Student: The target is a bacterial PIN domain-containing protein, and the binder is a 67-residue minibinder.

Target sequence: MVILDTDVILLAFAFQRDNRQPMNAAFLDRVQAKSPAITIHSMMEVLGQLSFNLSPEKLSAWQSWLIDAYELTVIWPVDPQDATAAMSFRTEIFERPFERMLAKRAAFMDALILNLAEHTPGAETFVTWNARHFKDKSSLKVMTPQEYLEEIQQ

Starting binder: SMEELDPDNPEDRARLIAIGREKRENASPTDAALIDEMLEVLAKDPEDFSPEDYFLLRVARRALGKR

The predicted pose of the binder on its target:
């Protein structure tokens, strides 16, 4: 499972003139065969950026369209069918991310994303354009899209 | 495939419109909504495409091109 950070998806749509666009597109094409995933936290950040110009109906449809286009598995902190969701909320949203912020000096949203990604069964790689920012802050293999493409060429 | 078609090319736009109309006939509700948005964008002059329009066309070509 290859977990995609928010900026990988944002670069696909919000920054059309960025010189990383061709590399990012090539990465998104190649990662389809490697079980690509996104945390719900990153999905909400993406949808938050889209919401500036969209009706509620279109925004809801965009979630489904993004999942289909990029074949994404969405990672949730709590099984939606789990009756004990309230017991895990404080631990997932506050206590564990806060421990990471203190231990690794991570920004809060990054701590939420990493905590969920690291505890997801089958998670191996976290792909972000800000790999240097996450260096030494994660137990996952952290790579840029470019670094990922360079490794699979072997 | 739909992904190979360039929305800045007039012939490729015409082909995307034709494919979209064909797929629309038997589309699921979700696919139908995406096709309608794609056709709405393609009805505009490419000079008027916003960054969001280009992204919609990319998403539509990927999602619908698999079907």
């Amino acid at each position: 499972m290859v977990i995609l950070d928010t900026d990988v998806i944002l670069l696909a749509f919000a920054f059309q003139r960025d010189n990383r666009q061709p590399m990012n597109a090539a990465f998104l094409d190649r990662v389809q065969a490697k079980s690509p995933a996104i945390t719900i936290h990153s999905m909400m950040e993406v949808l938050g950026q889209l919401s500036f110009n969209l009706s509620p109906e279109k925004l809801s449809a965009w979630q489904s369209w993004l999942i289909d286009a990029y074949e994404l598995t969405v990672i949730w902190p709590v099984d939606p069918q789990d009756a004990t969701a309230a017991m895990s909320f404080r631990t997932e949203i506050f206590e564990r991310p806060f421990e990471r912020m203190l231990a690794k000096r991570a920004a809060f949203m990054d701590a939420l994303i990493l905590n969920l990604a690291e505890h997801t069964p089958g998670a191996e790689t976290f792909v972000t354009w800000n790999a240097r920012h996450f260096k030494d802050k994660s137990s996952l293999k952290v790579m840029t899209p470019q670094e990922y493409l360079e490794e699979i060429q072997q | 495939s739909m992904e190979e078609l360039d929305p800045d090319n007039p012939e490729d736009r015409a082909r995307l419109i034709a494919i979209g109309r064909e797929k629309r006939e038997n589309a699921s509700p979700t696919d139908a909504a995406l096709i309608d948005e794609m056709l709405e964008v393609l009805a505009k002059d490419p000079e008027d495409f916003s960054p969001e329009d280009y992204f919609l066309l990319r998403v539509a070509r990927r999602a619908l091109g698999k079907r």

What is the site like?

Tutor: It is mostly helical. The target's F13, W62, W65 and Y70 offer aromatic surface, bordered by charged D29, K58, D68 and E71. The binder meets it with helices 2 and 3. All structures and binding outcomes here are computed, not measured.

Student: Does the binder replacement E37A weaken the interaction?

Tutor: No, the predicted interaction is essentially unaffected. On helix 2, alanine gives up glutamate's salt bridge to target K58 but still touches W65, so that bridge seems dispensable. The starting binder remains the parent sequence, the best so far, on which the next design builds.

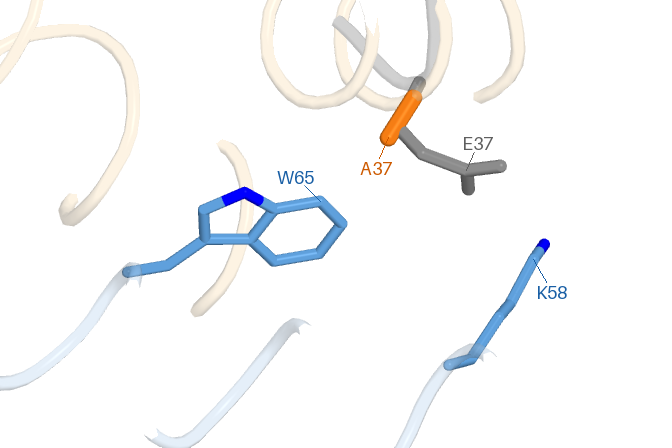
E37A beside target K58 and W65, with the old side chain gray, the new one orange and target residues blue. These views use one predicted model apiece and draw its polar contacts as dashes; the text goes by what most predictions agree on, which may be fewer bonds.

Student: Does R62E with K66R give better affinity than the parent sequence?

Tutor: No, poorer predicted affinity, with no reliable pose. On helix 3, R62 pairs with target D29 and K66 with E71. Glutamate at 62 probably repels D29, though neither replacement is tested alone.

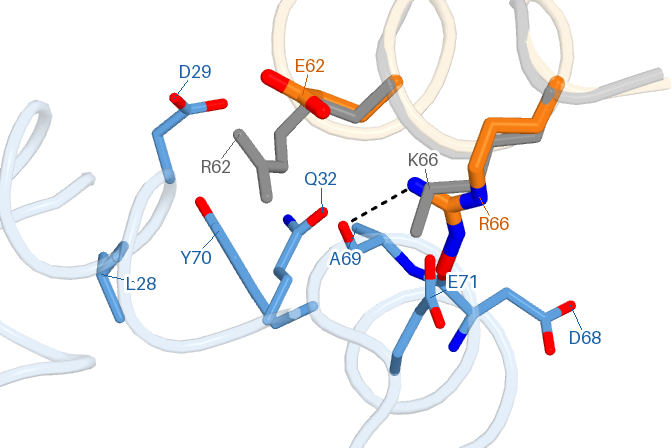
R62E and K66R with target D29, A69, Y70 and E71.

Student: Could you check whether E52K with K66E makes a stronger partner?

Tutor: A weaker one, the model says, and its placement is uncertain. Binder E52 only grazes target N53, so the likelier cause is glutamate at 66 facing the target's acidic E71.

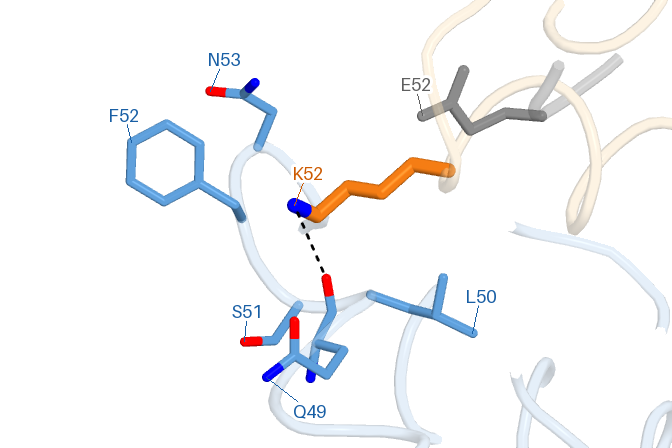
E52K near target F52 and N53.

Student: Would L34V, P51L and F55L together be a gain or a loss?

Tutor: A predicted loss. In the parent sequence, L34 rests on target W65, P51 skims F13, and F55 lies against A12, F13, W62 and L66. Smaller side chains at 34 and 55 may fit less well, but no dependable pose shows this.

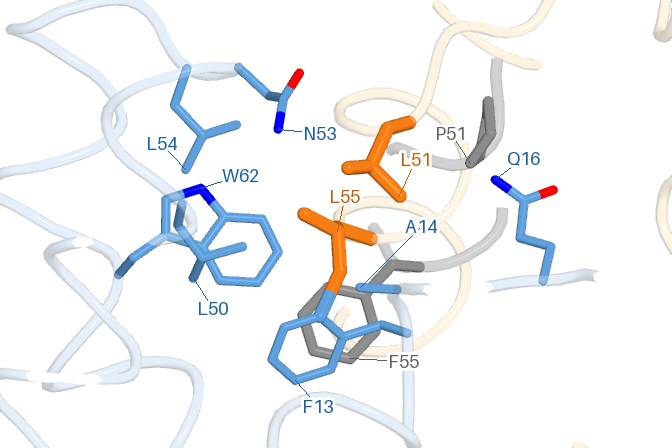
F55L and P51L near target F13, A14 and W62.

Student: Does L34I alone weaken the interaction?

Tutor: Yes, it weakens the predicted interaction and leaves the pose unsettled. Isoleucine is just as hydrophobic but branches next to the backbone, so leucine's shape may matter for meeting target W65 or supporting helix 2.

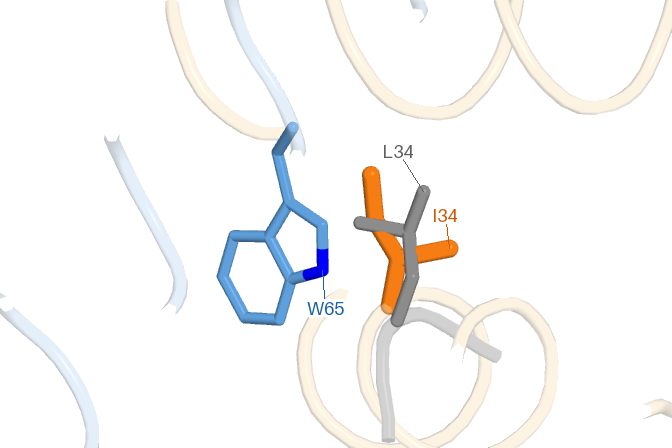
L34I beside target W65.

Student: Do E37Q, R58Y and R67Q improve affinity?

Tutor: No, computed affinity is far poorer, with no trustworthy pose. They remove the charges that pair with target K58 and D68, and the arginine that hydrogen-bonds to the backbone of target A12. Their shares cannot be separated.

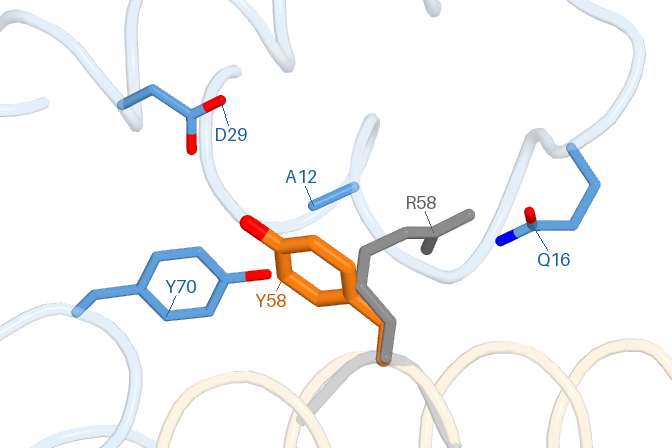
R58Y laid onto the earlier design's pose, near target A12, Q16 and Y70.

Student: Do E37Y and L56I give the target a stronger partner?

Tutor: No, an equivalent one in the prediction. Tyrosine trades the salt bridge for packing against target L54, K58, W62 and W65, while isoleucine keeps leucine's contacts with both tryptophans. The broader contact brings no evident benefit, and the parent sequence stays.

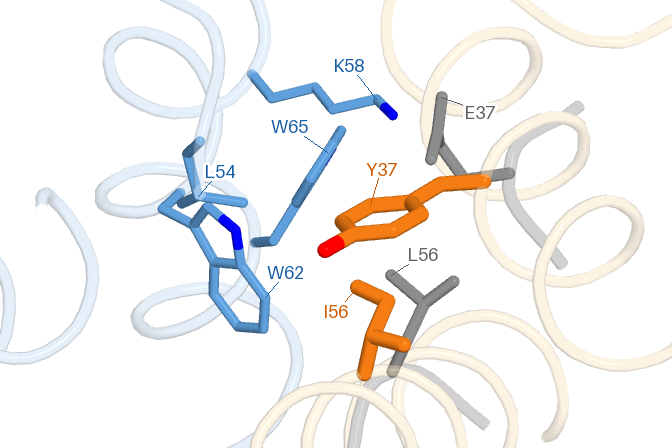
E37Y and L56I with target L54, K58, W62 and W65.

Student: Is R58Y with K66L a gain or a loss?

Tutor: A large predicted loss, without a credible pose. Leucine cannot make lysine's bonds to target E71 or the D68 and A69 backbone. Both designs with R58Y fare very poorly, hinting that a bulky ring fits badly near target A12.

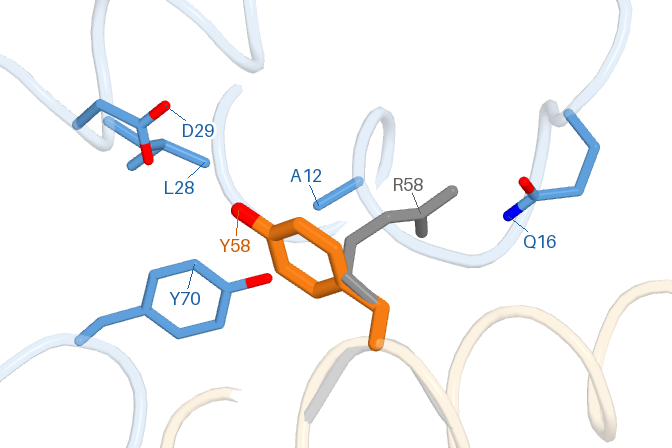
R58Y laid onto the earlier design's pose, near target A12, Q16 and D29.

Student: Do R58H, R62H and A63V weaken the interaction?

Tutor: Yes, the modelled interaction weakens and the pose is unclear. The histidines are shorter and mostly uncharged, so probably cannot reproduce the arginines' bonds to target A12 and D29. Valine adds bulk beside target D68 and A69, with unknown effect.

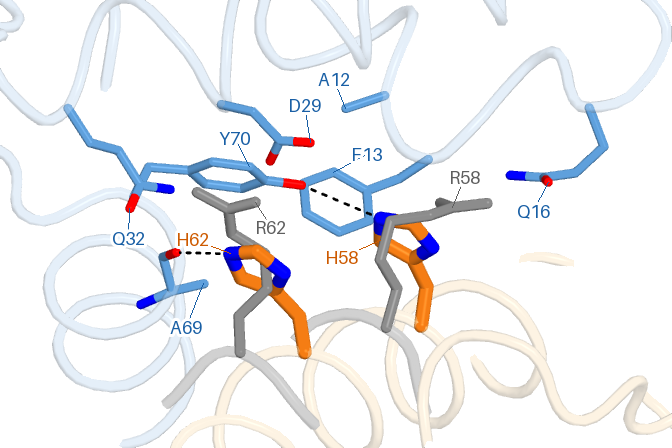
R58H and R62H near target A12, D29 and Y70.

Student: Does F55Q give better affinity?

Tutor: Yes, far better predicted affinity, making this the new parent sequence. Glutamine leaves phenylalanine's contacts with target A12, W62 and L66 and lies against F13 and A14. Binder R58 and V59 now reach F13 too, although hydrogen bonds to the target's A12 and D68 backbone disappear. Perhaps removing the ring lets helix 3 settle better against F13.

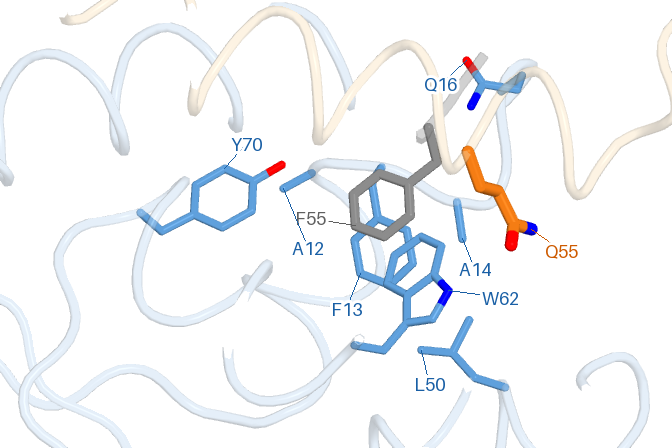
F55Q among target A12, F13, A14 and W62.

Student: Could you check whether E52T with K66H makes a stronger partner?

Tutor: An equivalent one is predicted, so the parent sequence holds. There, E52 hydrogen-bonds to target N53 and K66 to Q32. Threonine and histidine only brush those residues, so neither bond looks essential.

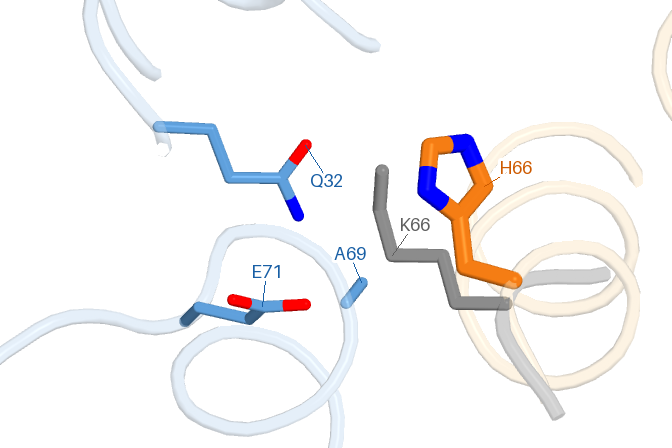
K66H near target Q32, A69 and E71.

Student: Would N9S, T30N and A63V be a gain or a loss?

Tutor: A predicted gain, and all three carry forward. On helix 2, threonine hardly reaches the target, whereas N30 hydrogen-bonds to W65 and D68. V63 extends alanine's contact with target A69 to D68, and binder K66 now rests on A69. Position 9 has no steady contact, so 30 and 63 are the likelier contributors.

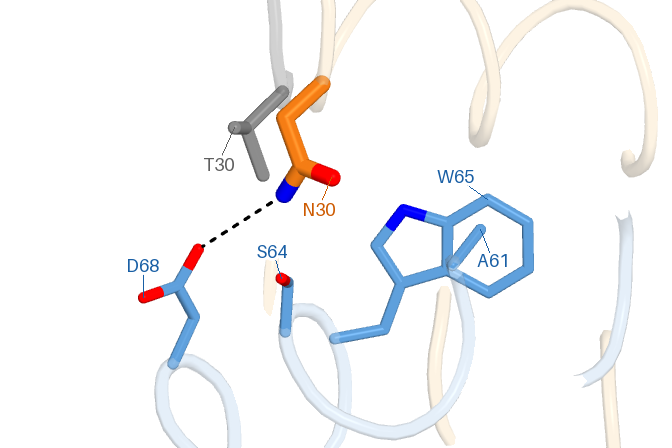
T30N near target S64, W65 and D68.

Student: Do E37M, Y54F and Q55P weaken the interaction?

Tutor: Yes, greatly in the prediction, and no firm pose emerges. Methionine cannot pair with target K58, and position 54, beside target Q16, loses its hydroxyl. I suspect proline most, since it could distort helix 3 where it meets target F13.

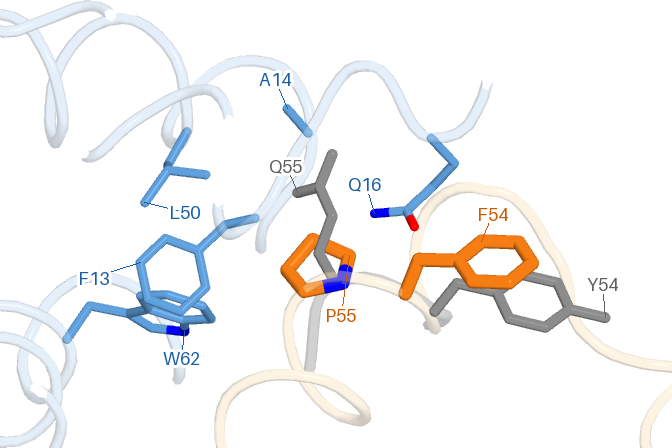
Q55P and Y54F near target F13, A14 and Q16.

Student: Do A33L and R58V give better affinity?

Tutor: Yes, better computed affinity, and both enter the parent sequence. Leucine packs against target W65, which alanine scarcely reaches. Valine keeps arginine's contact with target F13 and adds Q16, which binder Y54 lets go. Both plausibly improve the nonpolar fit, but neither is isolated.

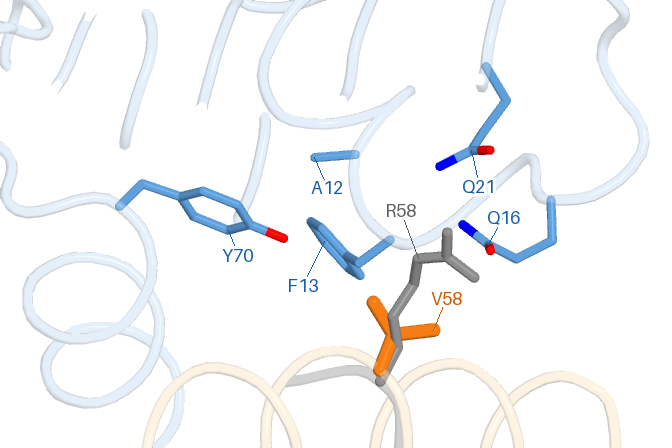
R58V beside target F13 and Q16.

Student: Do E25K and P51I make a stronger partner?

Tutor: No, an equivalent one by prediction, so neither is kept. Position 25, on helix 1, and position 51, on helix 3, have no lasting target contact before or after.

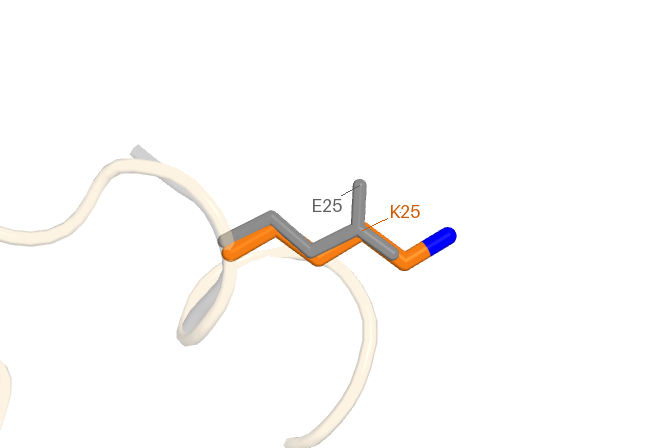
E25K, with no target residue close enough to draw.

Student: Is E37W a gain or a loss?

Tutor: Neither one, the model suggests, and glutamate stays. Tryptophan exchanges the salt bridge for contact with target L54, K58, W62 and W65. Small, acidic and aromatic side chains all seem acceptable here.

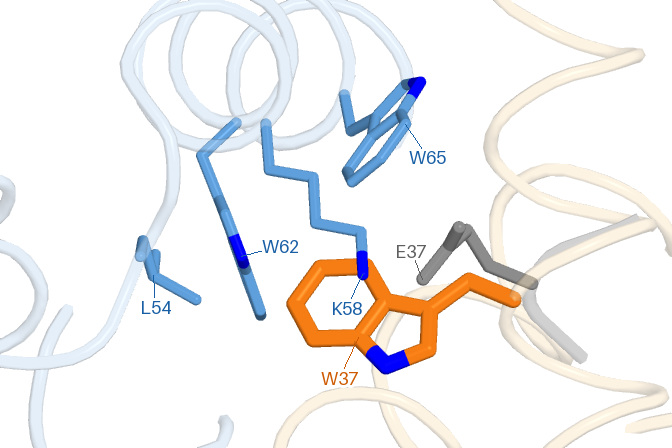
E37W against target L54, K58, W62 and W65.

Student: Do L34Q and V59A weaken the interaction?

Tutor: Yes, the predicted interaction is far weaker, with no convincing pose. Binder L34 covers target W65, and V59 sits among F13, W62 and W65. Making one polar and shrinking the other probably strips nonpolar cover from those rings.

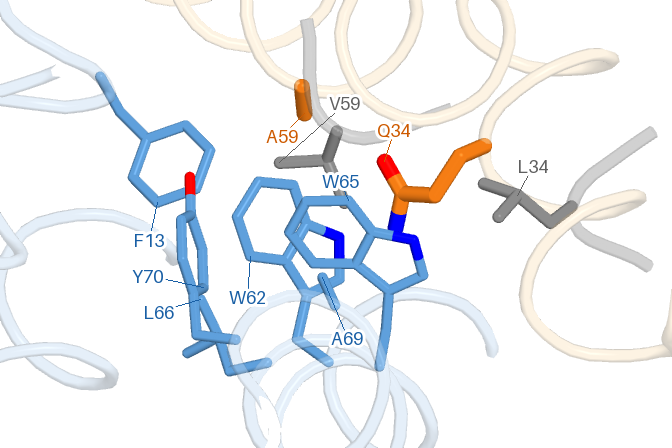
L34Q and V59A near target F13, W62 and W65.

Student: Do L34I, V59I and R62V improve affinity?

Tutor: No, expected affinity is far poorer, and the pose is unresolved. L34I is already unfavorable alone, isoleucine at 59 may crowd the target's rings, and valine at 62 cannot form a salt bridge with target D29.

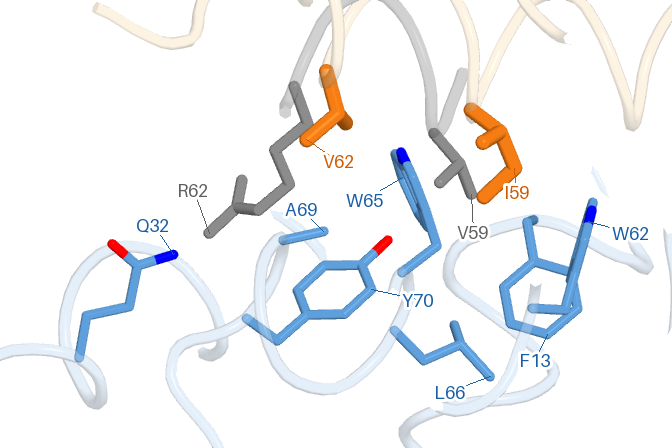
V59I and R62V near target F13, W62, W65 and Y70.

Student: Which design is best overall?

Tutor: The one carrying N9S, T30N, A33L, F55Q, R58V and A63V. It is predicted to bind far better than the start, with a confidently modelled interface.

Final binder: SMEELDPDSPEDRARLIAIGREKRENASPNDALLIDEMLEVLAKDPEDFSPEDYQLLVVARRVLGKR

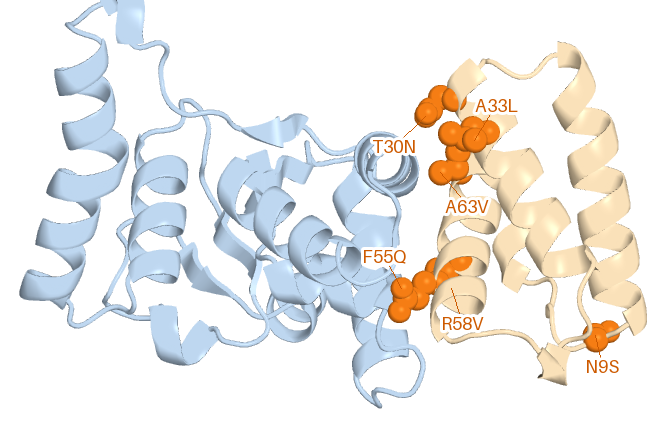
The final complex, with the target pale blue, the binder pale orange and side chains that differ from the start as orange spheres.

Student: So what does this target want from a binder?

Tutor: The predictions favor well-fitted aliphatic side chains over its aromatic rings. Binder L33, L34, L56, V59 and V63 surround target W65, with N30 adding a hydrogen bond, while Q55, V58 and V59 meet target F13. The single replacements give the firmest evidence: glutamine over phenylalanine at 55, and leucine over isoleucine at 34.

Along the acidic border, they favor keeping binder R62 opposite target D29, with K66 and R67 facing E71 and D68, although histidine at 66 appears tolerated. Binder position 37 is permissive. Judging from combined replacements, they disfavor acids at 62 or 66, rings at 58, proline at 55, and a polar 34 paired with a smaller 59.